Designing a Minibinder for a Universal Stress Protein

A histidine sits in a loop just beyond a helix on the target, a universal stress protein from Intrasporangiaceae. That helix and a neighboring strand form the site for an 89-residue minibinder.

Target sequence: MIITSPSPPQTPSVRPVAPPEVVAGIVNDGSAAVVAQAAVRLARELGGRVRFVQVLPDGLDDHERADAEAATFGAALRALHGRPRVQATFEAPPGDARELLVRRSRLAMALVVGQDKPGEGAQHGVAAYCQANSGCRVLVVPAPDGR

Starting binder: NKAVVEFEFIAKNKDGNVFIFEAKLIVDKDEGIVYGSLEKIKVIPNATPDFDMDIDYDADLSDDEVFDLIAKRMAKLRQKVKKLVEKKQ

Co-folded model of the target and the binder:
């Protein structure tokens, strides 16, 4: 028999609040691919899903924002293509995405982000902010050797 | 409180690989957020000429170029939905 709807109860007497979730903060800075891959790999190991939060710079016009969203979304798609059983959602929130990442971390098993750039400092760095404020384990993915 | 816009994209690349992509864009009126839920990514390698599925895009593209196209279309659709939600305020 095929169970086609998650809404019908399947005789578990008690269910956990939510399945495992990995939150990934992806930035259009050359790290999106390795962060997305790490998040999808971890979610597969946990039997969970990935919530991608796209972290976009302030001050982009609509065209620039769409291009940045497409780049980070494309990295996530390629990571999921290698592991098609992992379910995912995507967000590109307005304003400070780091606050959304921290909020999502409170219900997550892990928060995966890329290493901060040397010039970002604490006021702009995603990894630094998440490490200081996260409600769960933070995995910081090293930057790929870049140009 | 939530509205759903469904997105489906089917493409065949130059190597005969067929990509099937399905997603939902979710408008959360309480949070003012438009986000995507990925429902399907499937690649059928070396699809035969008699593949019985409508192809939205069939061009001389690599696999990576198909992913770029999918990502661009999703981002543009999300931006359009976001603007429509903002105008209703």
């Amino acid at each position: 028999m095929i169970i086609t709807s998650p809404s019908p109860p399947q005789t578990p007497s008690v269910r956990p609040v939510a399945p495992p979730e990995v939150v990934a903060g992806i930035v259009n800075d050359g790290s999106a691919a390795v962060v997305a891959q790490a998040a999808v790999r971890l979610a597969r190991e946990l039997g969970g899903r990935v919530r991608f939060v796209q972290v976009l710079p302030d001050g982009l016009d609509d065209h620039e924002r769409a291009d940045a969203e497409a780049a980070t979304f494309g990295a996530a798609l390629r990571a999921l293509h290698g592991r098609p059983r992992v379910q995912a959602t995507f967000e590109a929130p307005p304003g400070d995405a780091r606050e959304l990442l921290v909020r999502r971390s409170r219900l997550a098993m892990a928060l995966v982000v890329g290493q901060d750039k040397p010039g970002e400092g604490a006021q702009h760095g995603v990894a630094a902010y998440c490490q200081a404020n996260s409600g769960c384990r933070v995995l910081v993915v090293p930057a790929p050797d870049g140009r | 409180n939530k509205a759903v816009v469904e997105f489906e994209f089917i493409a065949k690349n130059k190597d005969g690989n067929v990509f099937i992509f399905e997603a939902k864009l979710i408008v959360d009126k309480d949070e003012g957020i438009v986000y995507g839920s990925l429902e399907k990514i499937k690649v059928i390698p070396n699809a035969t000429p008699d593949f019985d599925m409508d192809i939205d895009y069939d061009a001389d593209l690599s696999d990576d170029e198909v992913f770029d196209l999918i990502a661009k279309r999703m981002a543009k659709l999300r931006q359009k939905v976001k603007k429509l939600v903002e105008k209703k305020q």

All structures and binding effects here are computed, and none has been tested experimentally. Each variant swaps residues in the incumbent, the best binder so far, and is compared with it.

1. The binder's strand residue Ile41 packs against the target's Leu77. Does swapping isoleucine 41 to leucine hurt or help binding? Result: It is predicted to help, and the variant becomes the incumbent. Leucine keeps that contact and also reaches the target's Leu80 and His81. Branching farther from the backbone probably lets it cover more of this largely nonpolar patch.

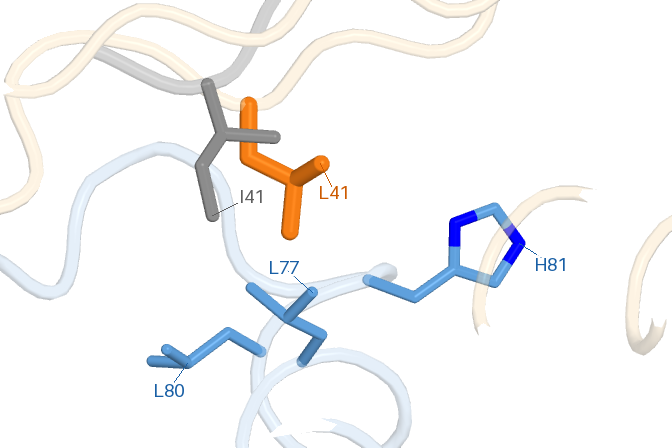
Isoleucine 41 to leucine beside the target's Leu77, Leu80 and His81, with the old side chain gray, the new one orange and target residues blue. Each close-up shows one of several predicted models, with close polar atoms joined by dashes; the text follows the consensus of the predictions, so the two can differ.

2. Are asparagine 1 to glutamate, leucine 38 to histidine, phenylalanine 67 to valine and lysine 72 to leucine together expected to increase affinity? Asn1 has no lasting contact. Leu38 meets the target's Leu80 and Ala88, Phe67 its Leu77, Arg78 and His81, and Lys72 grazes its Ala70. Result: No; a large decrease is expected. No reliable binding arrangement emerges. Making position 38 polar and shrinking position 67 are both plausible causes.

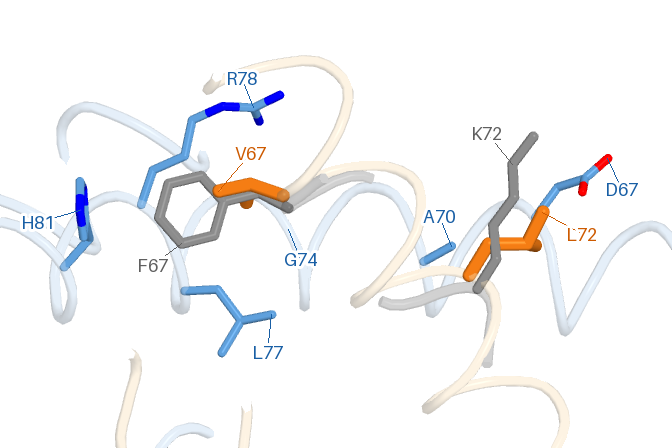
Phenylalanine 67 to valine and lysine 72 to leucine, with the target's Ala70, Leu77, Arg78 and His81.

3. What happens to affinity with valine 4 to tyrosine, glutamate 39 to glutamine and lysine 40 to aspartate? None of these strand residues steadily touches the target. Result: Predicted affinity falls. Gln39 brushes the target's Arg85, the binder shifts, and its Leu41 loses the target's Leu77 and Leu80. The harm appears indirect and cannot be assigned to one swap.

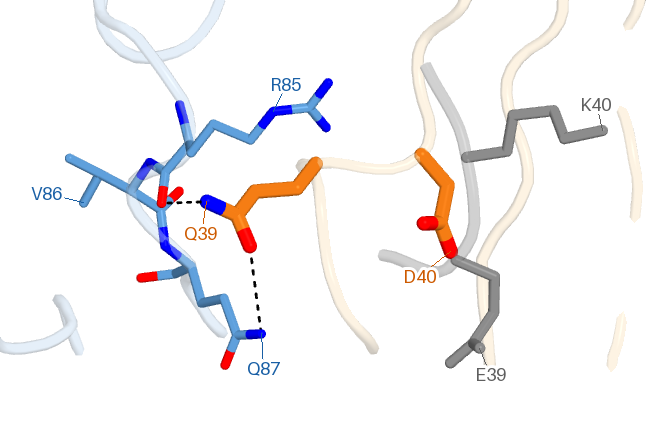
Glutamate 39 to glutamine and lysine 40 to aspartate near the target's Arg85, Val86 and Gln87, with the old binder overlaid on the new pose.

4. Consider valine 4 to tyrosine, serine 37 to alanine and phenylalanine 67 to tyrosine. Val4 makes no stable contact, Ser37 grazes the target's Ala88 and Thr89, and the helix residue Phe67 rests on its Leu77, Arg78 and His81. Do the swaps raise, lower or preserve binding? Result: They raise predicted binding, and all three carry forward. Tyr67 retains the ring's packing and adds a hydrogen bond to the target's His81. Contacts at the other two positions are unchanged, so the added hydroxyl is a likely, though unproven, explanation.

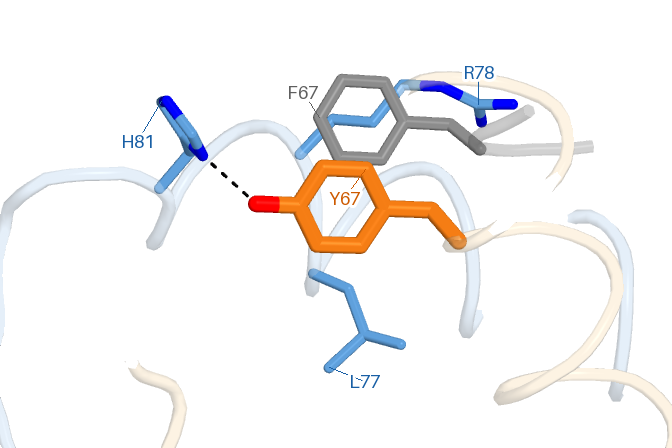
Phenylalanine 67 to tyrosine beside the target's Leu77, Arg78 and His81.

5. Any binding benefit from tyrosine 67 to arginine, replacing the ring that covers the target's Leu77 and Arg78 and hydrogen-bonds to its His81? Result: None; it is a severe predicted liability. This swap alone leaves the binder without a dependable placement. A flexible, positive side chain probably packs poorly on the target's Leu77 and may be repelled by its Arg78.

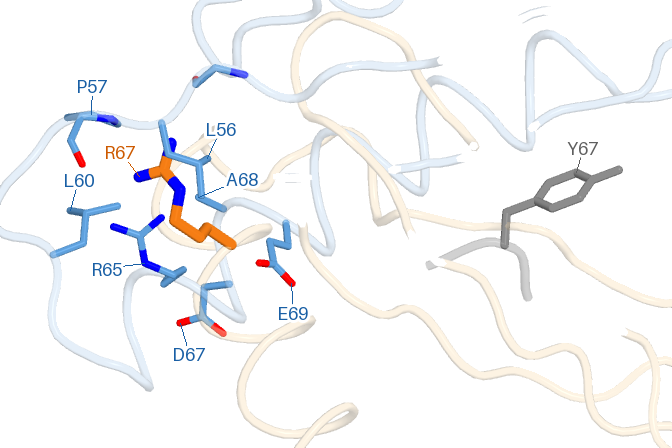
Tyrosine 67 to arginine, overlaid on the earlier design's pose, with target residues including Leu60, Arg65 and Glu69.

6. Say whether tyrosine 4 to aspartate, phenylalanine 21 to leucine, leucine 38 to asparagine and arginine 78 to valine hurt or help. Tyr4 has no steady partner. Phe21 packs on the target's Phe73 and Leu77, Leu38 pairs backbones with its Ala88, and the binder's Arg78 forms a salt bridge with its Glu69. Result: They hurt predicted binding badly. The binder shifts. Asn38 still hydrogen-bonds to the target's Ala88, but Leu21 only grazes its Phe73, and Val78 cannot form the salt bridge. Lost packing and lost charge pairing may both contribute.

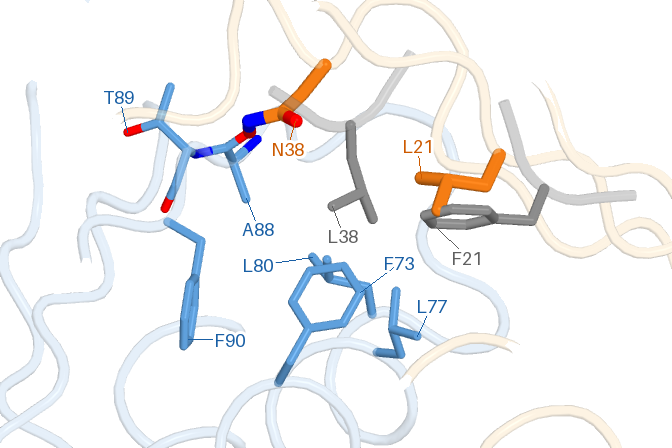
Leucine 38 to asparagine and phenylalanine 21 to leucine, with the target's Phe73, Leu77, Ala88 and Phe90.

7. Are lysine 12 to glutamine, glycine 36 to proline and isoleucine 70 to threonine expected to increase affinity? Lys12 lacks stable contacts, Gly36 shares a backbone hydrogen bond with the target's Phe90, and Ile70 packs on its Leu77. Result: No; a steep drop is expected. Thr70 keeps its contact, but Pro36 loses its partner and the binder moves, breaking the salt bridge between its Lys83 and the target's Asp62. Proline lacks a backbone amide hydrogen, so it may disrupt the pairing of binder and target strands.

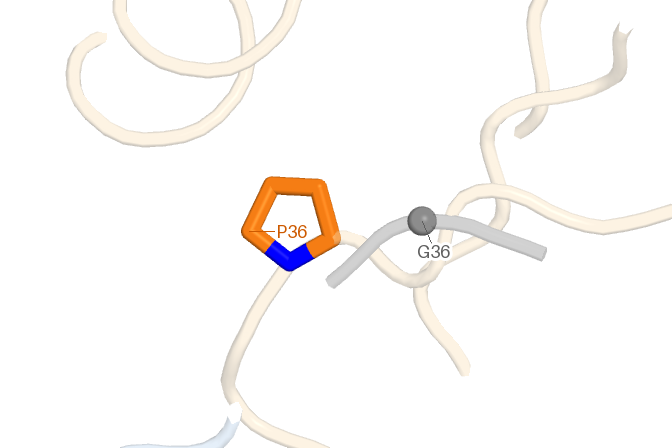
Glycine 36 to proline, with the old binder overlaid on the new pose and no target residue close enough to draw.

8. What happens to affinity when the binder's helix receives tyrosine 67 to methionine, aspartate 68 to glycine, alanine 71 to arginine and glutamine 79 to glutamate? Tyr67 hydrogen-bonds to the target's His81, Asp68 pairs with its Arg78, Ala71 lies against its Ala70 and Phe73, and Gln79 hydrogen-bonds to its Glu69. Result: Modeled affinity falls sharply. No trustworthy complex emerges. The swaps remove a ring and a salt bridge, probably crowd a tight spot, and bring negative charge toward the target's Glu69; any could be responsible.

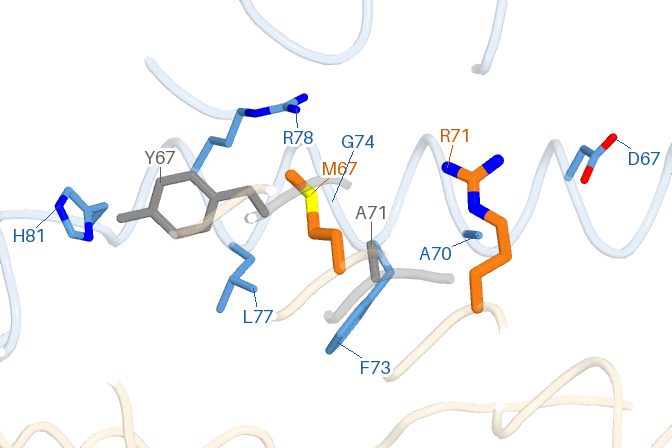
Tyrosine 67 to methionine and alanine 71 to arginine, with the target's Ala70, Phe73, Leu77 and His81.

9. Consider glutamate 22 to valine, alanine 37 to leucine, isoleucine 70 to valine and methionine 74 to glutamine. Glu22 has no lasting contact, Ala37 skims the target's Ala88 and Thr89, Ile70 meets its Leu77, and Met74 its Phe73. Is binding raised, lowered or preserved? Result: Predicted binding is greatly lowered. Leu37 packs on the target's Thr89, while Val70 and Gln74 keep their partners, so the contacts explain little. A smaller residue at 70 and a polar one at 74 may weaken nonpolar packing.

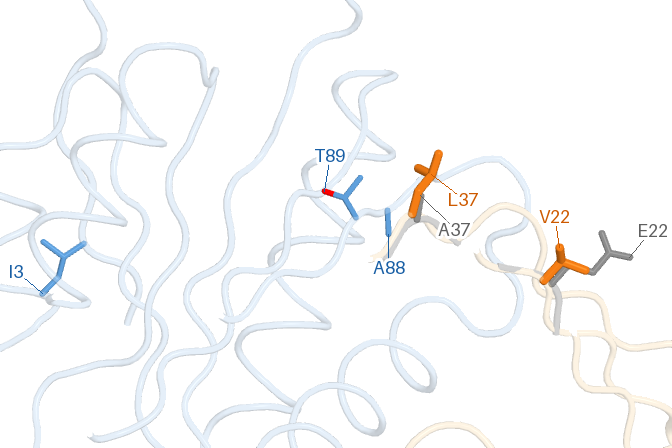
Alanine 37 to leucine and glutamate 22 to valine, with the target's Ile3, Ala88 and Thr89.

10. Any binding benefit from valine 5 to isoleucine, glutamate 6 to proline, glutamate 39 to glutamine and lysine 88 to leucine? None of the old residues steadily touches the target. Result: Yes, a predicted benefit, and this becomes the incumbent. The new residues make no steady contacts either, leaving the gain unexplained. Tyr4 and Gln39 are now both in the binder, which casts suspicion on the aspartate at 40 in variant 3.

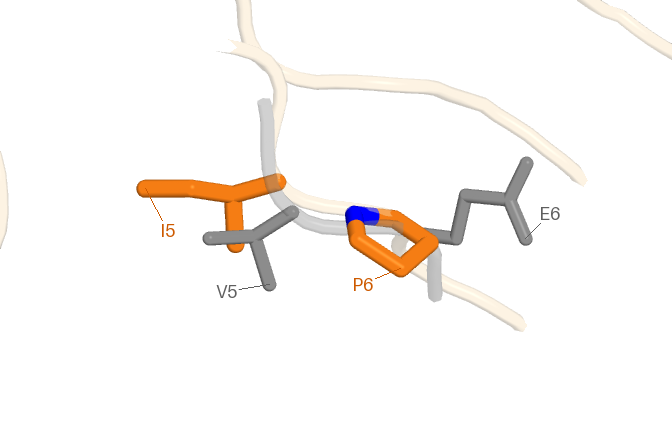
Valine 5 to isoleucine and glutamate 6 to proline, with no target residue close enough to draw.

11. Do glutamate 31 to aspartate, valine 43 to alanine, alanine 71 to serine and glutamine 79 to leucine hurt or help? Glu31 has no stable partner. Val43 touches the target's His81, Ala71 its Ala70 and Phe73, and Gln79 its Arg65, Ala66 and Glu69. Result: They hurt predicted binding considerably. Ala43 scarcely reaches the target's His81, Ser71 trades its Phe73 for a hydrogen bond to its Gly74 backbone, and Leu79 leaves its Glu69 for its Asp62. These losses apparently outweigh the new contacts.

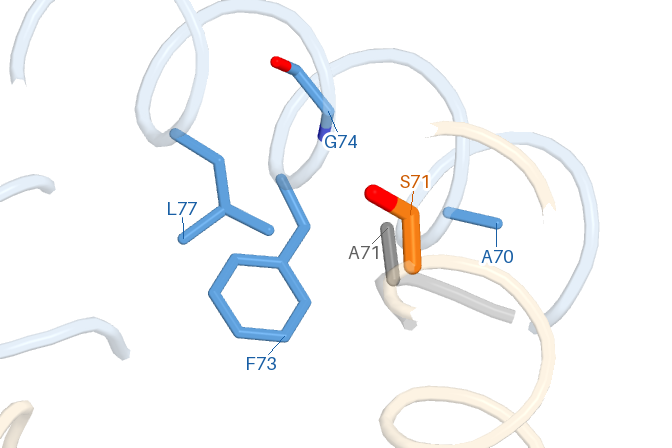
Alanine 71 to serine beside the target's Ala70, Phe73, Gly74 and Leu77.

12. Is valine 43 to isoleucine, at the strand position that packs on the target's His81, expected to increase affinity? Result: No; a decrease is expected. Ile43 keeps the contact. Elsewhere, the binder's Asp64 gains a salt bridge with the target's Arg78, while the binder's Lys82 nears the like-charged target Arg65. The cause is unclear, though the extra carbon may nudge the fit.

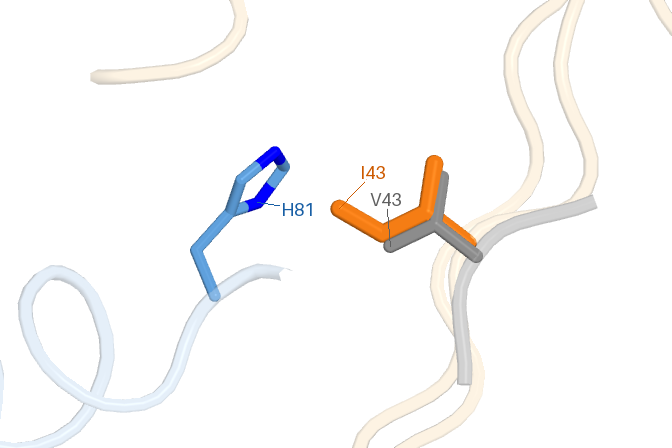
Valine 43 to isoleucine beside the target's His81.

13. What happens to affinity with lysine 24 to aspartate, glycine 36 to proline and valine 43 to isoleucine? Lys24 makes no lasting contact, Gly36 pairs backbones with the target's Phe90, and Val43 meets its His81. Result: Predicted affinity falls steeply. Pro36 packs on the target's Phe73 and Phe90 but again loses the backbone hydrogen bond. That probably adds to the cost of Ile43, although Asp24 may contribute too.

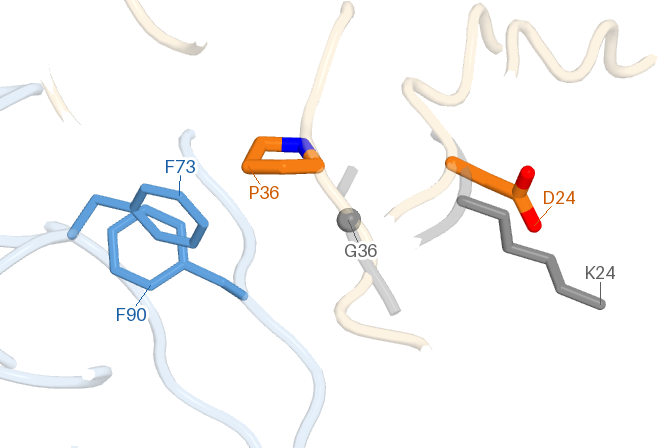
Glycine 36 to proline and lysine 24 to aspartate, with the target's Phe73 and Phe90.

14. Consider isoleucine 33 to asparagine, at a strand position that only brushes the target's Glu91. Does it raise, lower or preserve binding? Result: It roughly preserves predicted binding, and the incumbent stays. Asn33 hydrogen-bonds to the target's Glu91, but such a bond at the interface's edge may merely replace one with water.

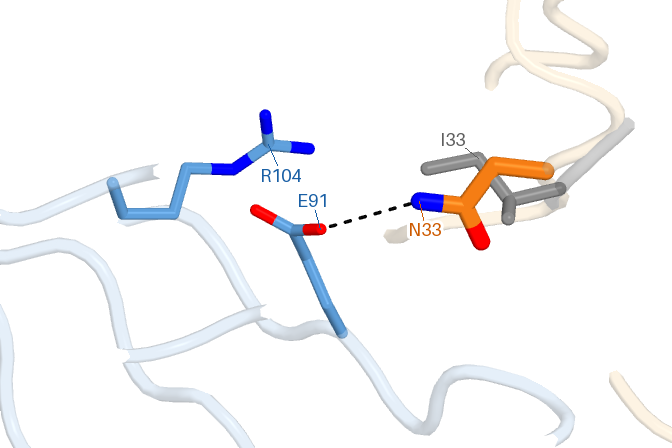
Isoleucine 33 to asparagine near the target's Glu91 and Arg104.

15. Any binding benefit from alanine 71 to asparagine, lysine 72 to serine, glutamine 79 to lysine and lysine 83 to asparagine? Ala71 packs on the target's Ala70 and Phe73, Lys72 grazes its Ala70, Gln79 hydrogen-bonds to its Glu69, and Lys83 pairs with its Asp62. Result: None; they are a major predicted liability. The binder sits differently, with Asn71 touching the target only lightly and the other three losing steady contact. Extra bulk at 71 and lost polar links could both loosen the helix.

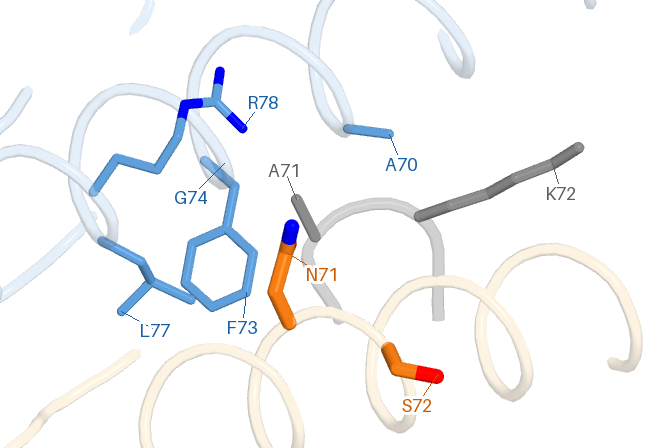
Alanine 71 to asparagine and lysine 72 to serine, with the target's Ala70, Phe73, Gly74 and Leu77.

16. Say whether leucine 41 to methionine, valine 43 to isoleucine, tyrosine 67 to leucine and alanine 75 to glycine hurt or help. Leu41 meets the target's Leu80, Val43 its His81, Tyr67 its Leu77, Arg78 and His81, and Ala75 its Glu69, Ala70 and Phe73. Result: They hurt predicted binding greatly. Met41 and Ile43 stay in contact, but Leu67 loses the target's Leu77 and the hydrogen bond to its His81, and Gly75 loses its packing altogether. The thinner helix face is a likely contributor.

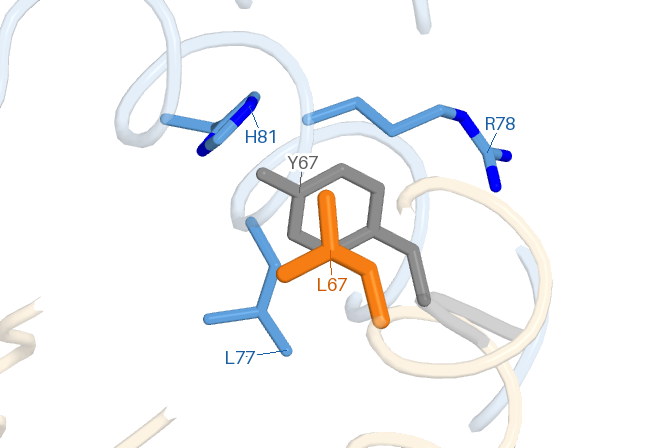
Tyrosine 67 to leucine beside the target's Leu77, Arg78 and His81.

The best design is variant 10, which includes the swaps of variants 1 and 4. It has a confidently modeled interface and is predicted to bind far better than the starting binder.

Final binder: NKAYIPFEFIAKNKDGNVFIFEAKLIVDKDEGIVYGALQKLKVIPNATPDFDMDIDYDADLSDDEVYDLIAKRMAKLRQKVKKLVEKLQ

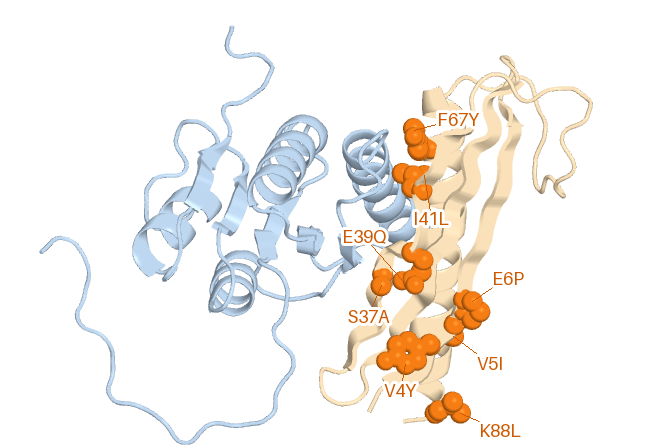
The final complex, with the target pale blue, the binder pale orange and side chains that differ from the start as orange spheres.

The predictions favor a binder that covers the target's Leu77, Leu80 and His81 with an aromatic ring at 67, preferably tyrosine, alongside leucine at 41 and valine at 43. The binder's Phe21 and Ile70 complete the packing on the target's Leu77, while its Gly36 and Leu38 pair backbones with the target's Phe90 and Ala88.

Along the binder's helix, the models favor alanines at 71 and 75, where the target's Ala70 and Phe73 lie close. Polar partners flank them: the binder's Asp68 for the target's Arg78, its Arg78 and Gln79 for the target's Glu69, and its Lys83 for the target's Asp62. Support for these positions comes only from combined swaps.

The clearest swaps to avoid are arginine at 67 and isoleucine at 43, each predicted to weaken binding on its own. Proline at 36, polar residues at 38, replacements for alanine at 71 and other nonaromatic residues at 67 appear only in variants with much weaker predicted binding.